Mutations in a nanobody designed against a winged helix-turn-helix protein

The target was a DNA-binding winged helix-turn-helix protein from Burkholderiaceae.

Target sequence: MTVTERPANYGTSMIGLGRFQIDLEMRTLHQSGTLVPVGSRAFDILAVLVSAAGRLVTKDELLDSVWPKTVVEENNIQVHLSALRKILGEDRNLIVTIPGRGYQLRQRPVESRAPAVESRAF

Starting nanobody, numbered sequentially along the chain: QVQLVETGGGLVQPGGSLRLSCAASGFTFIASTMGWARQVPGKGLEWVSYINVLGNAKYQDSVKGRFTISRDNAKSTVYLQMNSLKPEDTAVYYCATGWYLDGSRPVAASWGQGTQVTVSS

All structures and binding outcomes described here were computed, not measured.

The first trial made F27N in the nanobody's CDR1, where the phenylalanine only grazed the target's R113. Predicted affinity decreased. The asparagine found no stable partner, and so faint a lost contact hardly explained the result; the ring may instead have supported the loop.

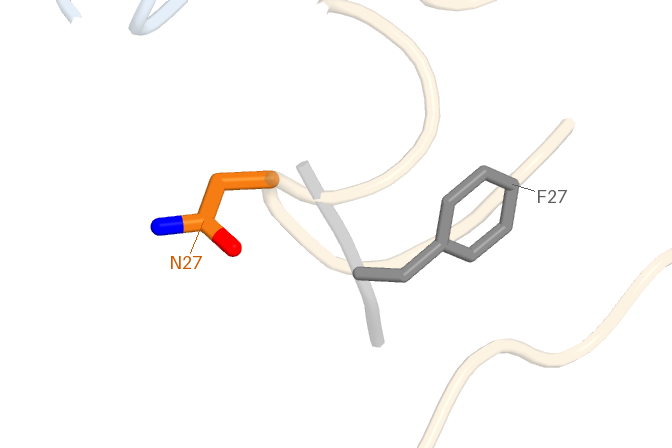
The F27N site, with no target residue near enough to draw; close-ups show old side chains in gray, new ones in orange and target residues in blue. Dashes in these pictures mark polar contacts in a single prediction; the text counts only contacts that most of the models share.

R105P+A109E altered CDR3, where R105 rested against the target's F122, and A109 touched its P115 and made a backbone hydrogen bond with its E118. The pair underperformed the starting design in silico. E109 formed a salt bridge with the target's R55, but the earlier contacts of both positions vanished and the pose shifted. The new charge pair apparently could not offset these changes.

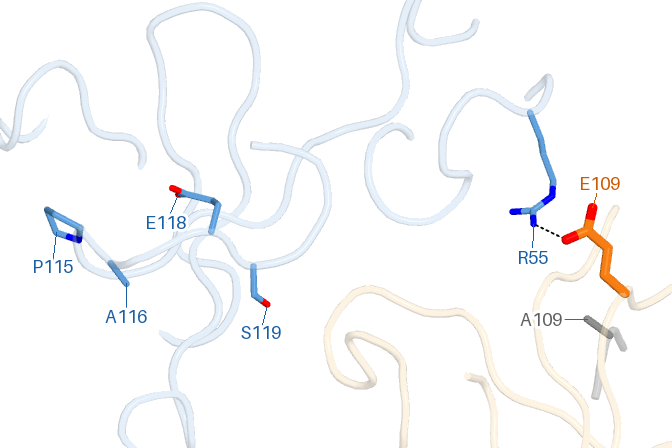
A109E with target residues R55, P115, A116, E118 and S119.

In I30V+V53F, the CDR1 isoleucine had lain against the target's L24 and E25, and the CDR2 valine against its helical A47 and S51. The combination was predicted to be strongly deleterious. No reliable pose emerged. A phenyl ring may have been too bulky beside the helix, or the shorter valine may have loosened the neighboring packing.

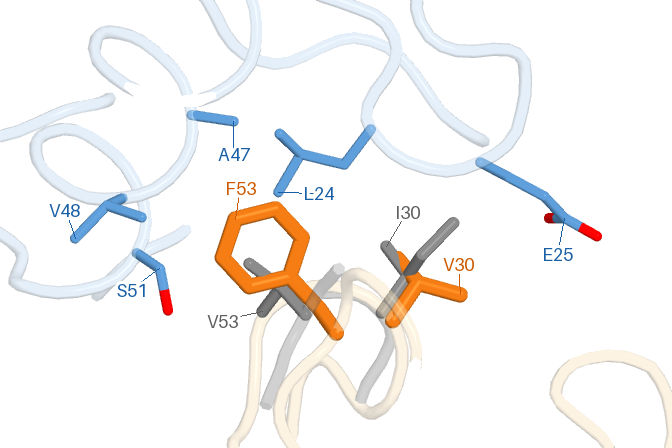
I30V+V53F with target residues L24, E25, A47, V48 and S51.

Y100H+A109D replaced the CDR3 tyrosine that leaned on the target's R55, along with the alanine beside its P115 and E118. Predicted affinity increased, and this became the best design so far. H100 still packed against R55, while D109 had no persistent contact. The smaller ring may have fitted the arginine better, but neither mutation was tested alone.

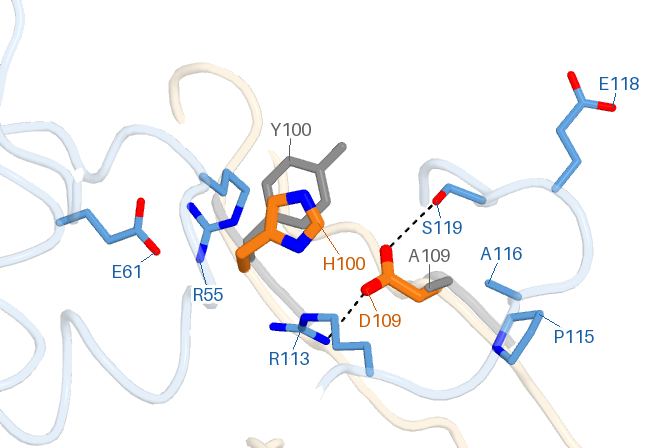
Y100H+A109D with target residues including R55, E61, P115 and E118.

G26F+F27M changed two CDR1 residues that had no stable contact in this design. The mutations were predicted to be neutral and were not kept. Neither new side chain engaged the target, suggesting that these positions lay outside the interface.

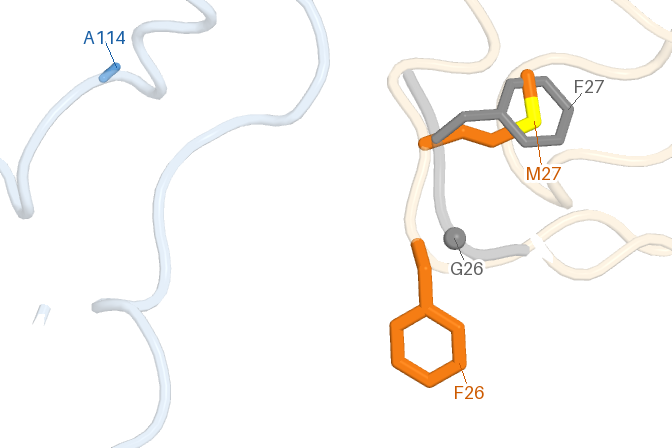
G26F+F27M with target residue A114.

I30M+D109Y exchanged the isoleucine on the target's L24 and E25 and the unengaged CDR3 aspartate. It underperformed the best design so far in silico. M30 touched the target's S13 instead, and Y109 reached its S119. Flexible methionine may have suited the L24 patch less well than branched isoleucine, although the tyrosine could also have been responsible.

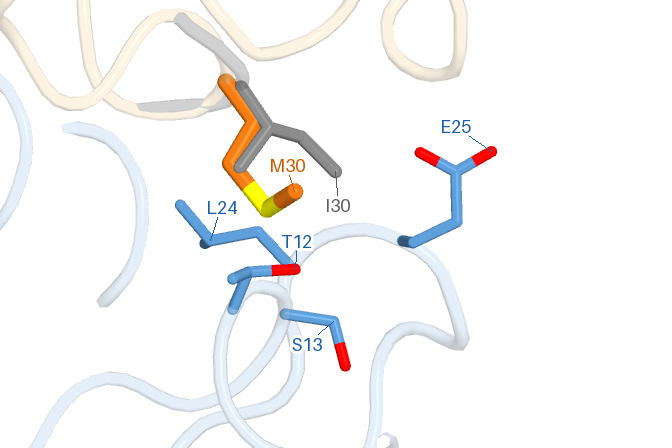
I30M with target residues T12, S13, L24 and E25.

Next came N56Q+L101H. In CDR2, N56 hydrogen-bonded to the backbone of the target's S65 and packed against its P68; in CDR3, L101 touched its E61. The pair was predicted to diminish binding. Q56 preserved both interactions, but H101 lost contact, and the backbone hydrogen bond from the nanobody's A31 to the target's S51 disappeared. Those losses offered a possible explanation.

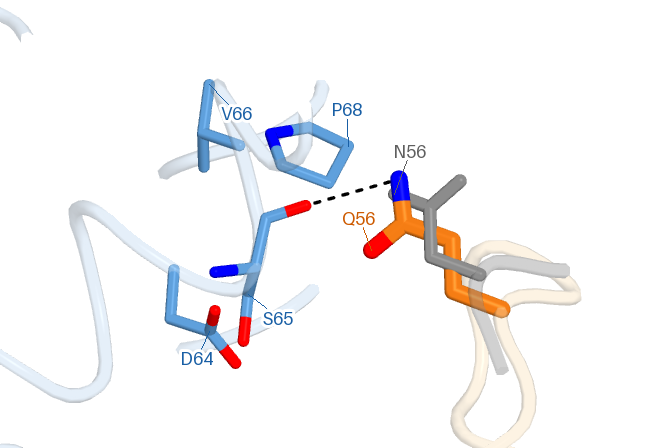
N56Q with target residues D64, S65, V66 and P68.

A31V+L101R enlarged that CDR1 alanine, bonded to the target's S51, and replaced the leucine beside its E61. Predicted affinity fell sharply. Yet V31 kept the hydrogen bond and added packing on the target's I15, while R101 formed a salt bridge with its D64. The contacts did not explain the decline, though crowding at position 31 was conceivable.

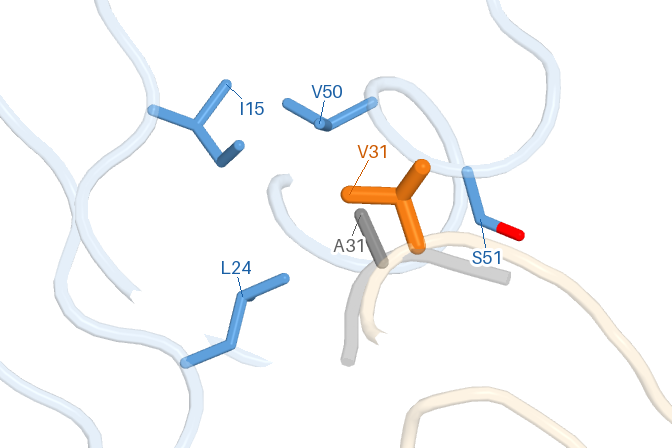
A31V with target residues I15, L24, V50 and S51.

A31L+N56W again changed the alanine at the target's S51, together with the asparagine at its S65 and P68. The design underperformed by a wide margin in silico. L31 reached the target's I15 and W56 lay against S65, but both hydrogen bonds were gone. The nanobody's I30 also lost the target's E25, and L54 lost its V48 and V66, suggesting that the added bulk pushed neighbors out of place.

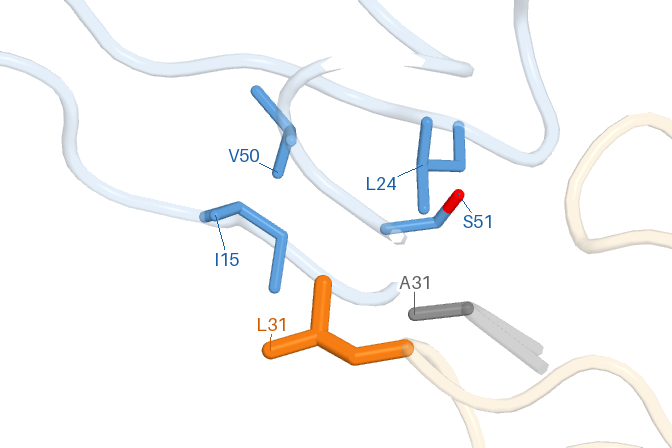
A31L with target residues I15, L24, V50 and S51.

L54I altered the CDR2 leucine nestled among the target's helical D44, V48 and V66. Predicted affinity was essentially unchanged, and leucine was retained. I54 held D44 and V66 but not V48, so this site seemed to tolerate a differently branched hydrophobic side chain of equal size.

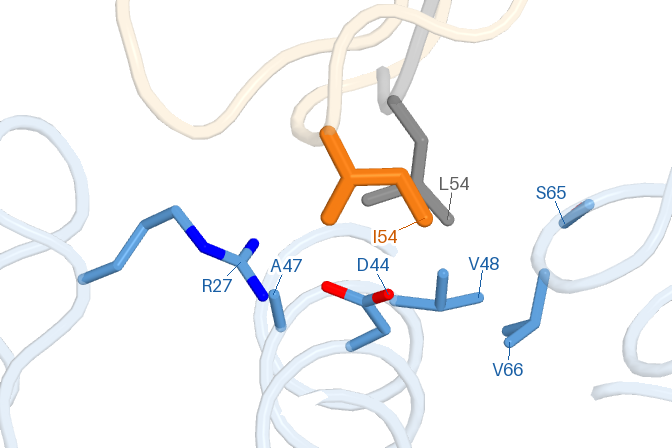
L54I with target residues including D44, V48 and V66.

N56L removed the CDR2 amide that bonded to the target's S65 backbone and touched its P68. This single mutation was predicted to boost binding and was carried forward. L56 packed against the target's D64 and P68, and neighboring L54 gained its S65, although A31 lost its bond to the target's S51. Moderately sized nonpolar packing was probably worth more here than the asparagine's hydrogen bond, which had to compete with water.

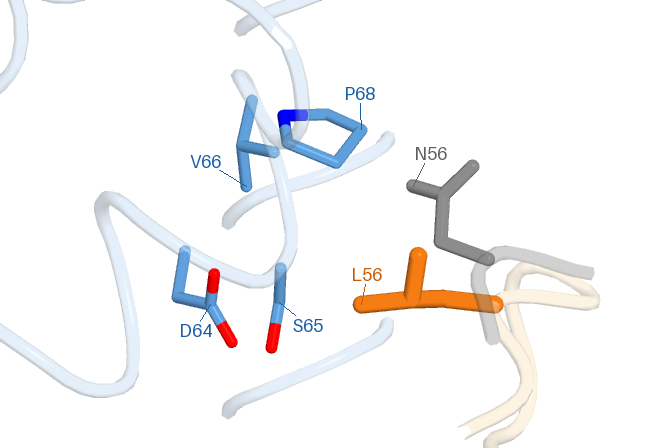
N56L with target residues D64, S65, V66 and P68.

T33A+D102Y changed a CDR1 threonine that brushed the target's S51 and a CDR3 aspartate with no lasting contact. The pair was predicted to be neutral and was set aside. A33 remained marginal and Y102 unengaged. Small adjustments elsewhere, including the return of the bond between the nanobody's A31 and the target's S51, apparently brought no net advantage.

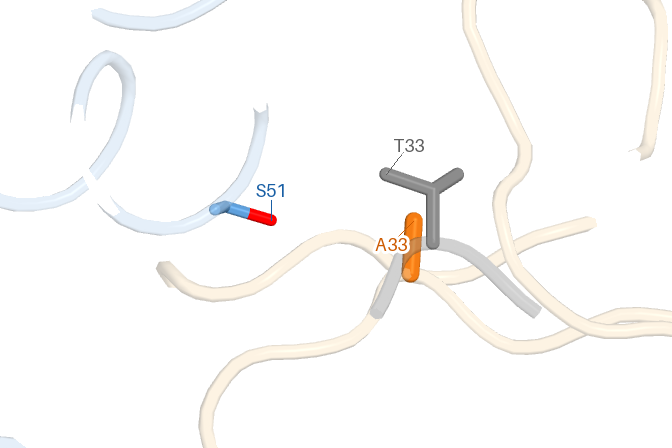
T33A with target residue S51.

T33A+G98N paired the same mutation near the target's S51 with one at a CDR3 glycine that had no stable contact. It outperformed the best design so far in silico and replaced it. Neither new residue engaged the target appreciably, but the pose shifted: A31 regained its bond to the target's S51 and V53 added its V48, while L101 left its E61. The effect was probably indirect. The preceding trial hinted that N98 mattered, perhaps by shaping the loop, but it was never tested alone.

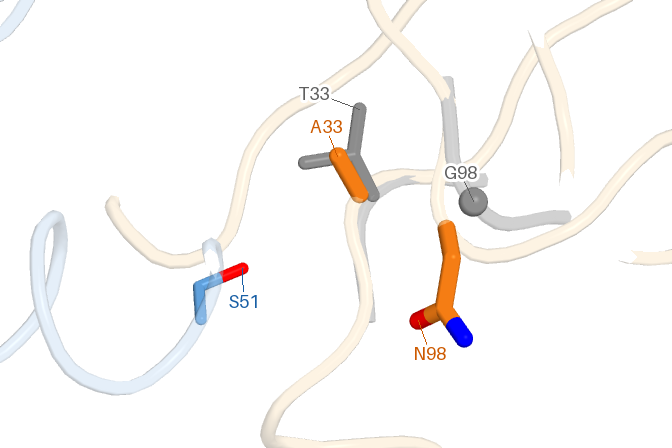
T33A+G98N with target residue S51.

T28I+L54G replaced the CDR1 threonine lying against the target's I15 and E111 and the leucine contacting its D44, V48, S65 and V66. The mutations were predicted to diminish binding severely. The complex could no longer be modelled with confidence. Glycine probably left the helical patch uncovered, although I28 may have contributed.

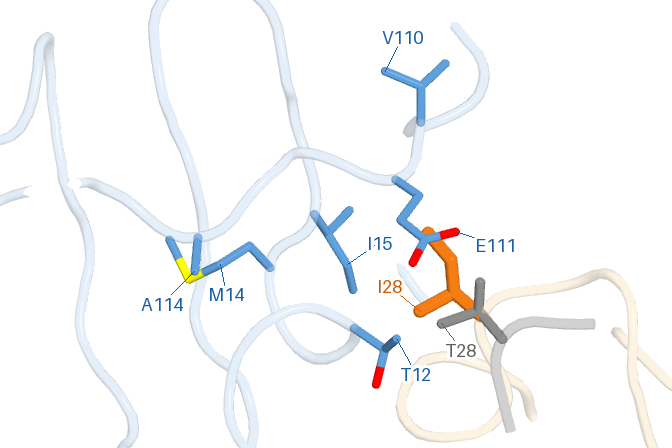
T28I with target residues including M14, I15, V110 and E111.

D102Y+S104D involved two CDR3 residues without persistent target contacts. The pair was predicted to be highly deleterious. Both positions stayed unengaged, but in CDR2, N52 lost its hydrogen bond to the target's S65 and L54 lost its packing there, while L56 gained some. Since D102Y had appeared in a neutral pair, S104D was the likelier cause, though the backgrounds differed and the mechanism was unclear.

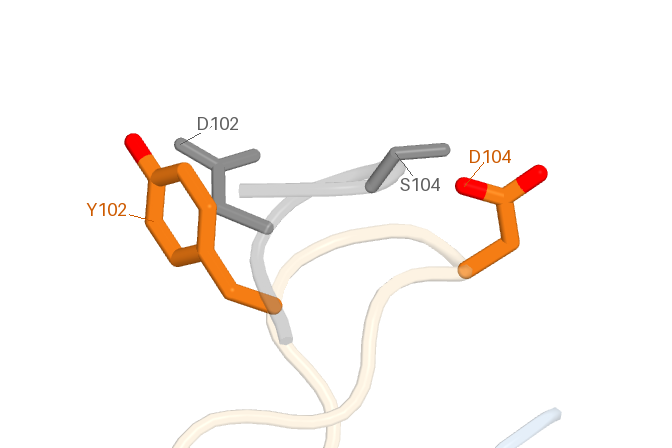
D102Y+S104D, with no target residue close enough to draw.

The best design overall carried T33A+N56L+G98N+Y100H+A109D. It far outperformed the starting nanobody in silico, and its interface was predicted with confidence.

Final sequence: QVQLVETGGGLVQPGGSLRLSCAASGFTFIASAMGWARQVPGKGLEWVSYINVLGLAKYQDSVKGRFTISRDNAKSTVYLQMNSLKPEDTAVYYCATNWHLDGSRPVADSWGQGTQVTVSS

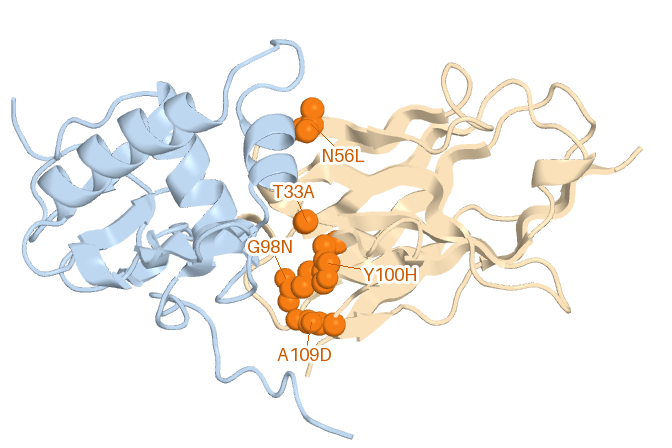
The final complex, with the target in pale blue, the nanobody in pale orange and mutated side chains as orange spheres.

The predictions favored a binder that covered the target's helices with medium-sized aliphatic side chains: V53 on A47, V48 and S51, and leucine or isoleucine at 54 against D44 and V66. Leucine was also preferred at 56, near the target's D64 and P68, although those contacts were not prominent in the final model. Around this core, the nanobody's N52 hydrogen-bonded to the target's S65, K58 paired with its D64, and the H100 ring rested on its R55. In CDR1, the favored arrangement placed T28 on the target's I15 and E111, I30 on its S13, L24 and E25, and a small A31 with its backbone bonded to S51.

The predictions disfavored designs with larger residues at 31, aromatics at 53 or 56, glycine at 54, replacements for I30, or aspartate at 104, though all of this evidence came from paired mutations. Neither design that added a salt bridge improved predicted binding, so close nonpolar fit appeared the better guide for this target.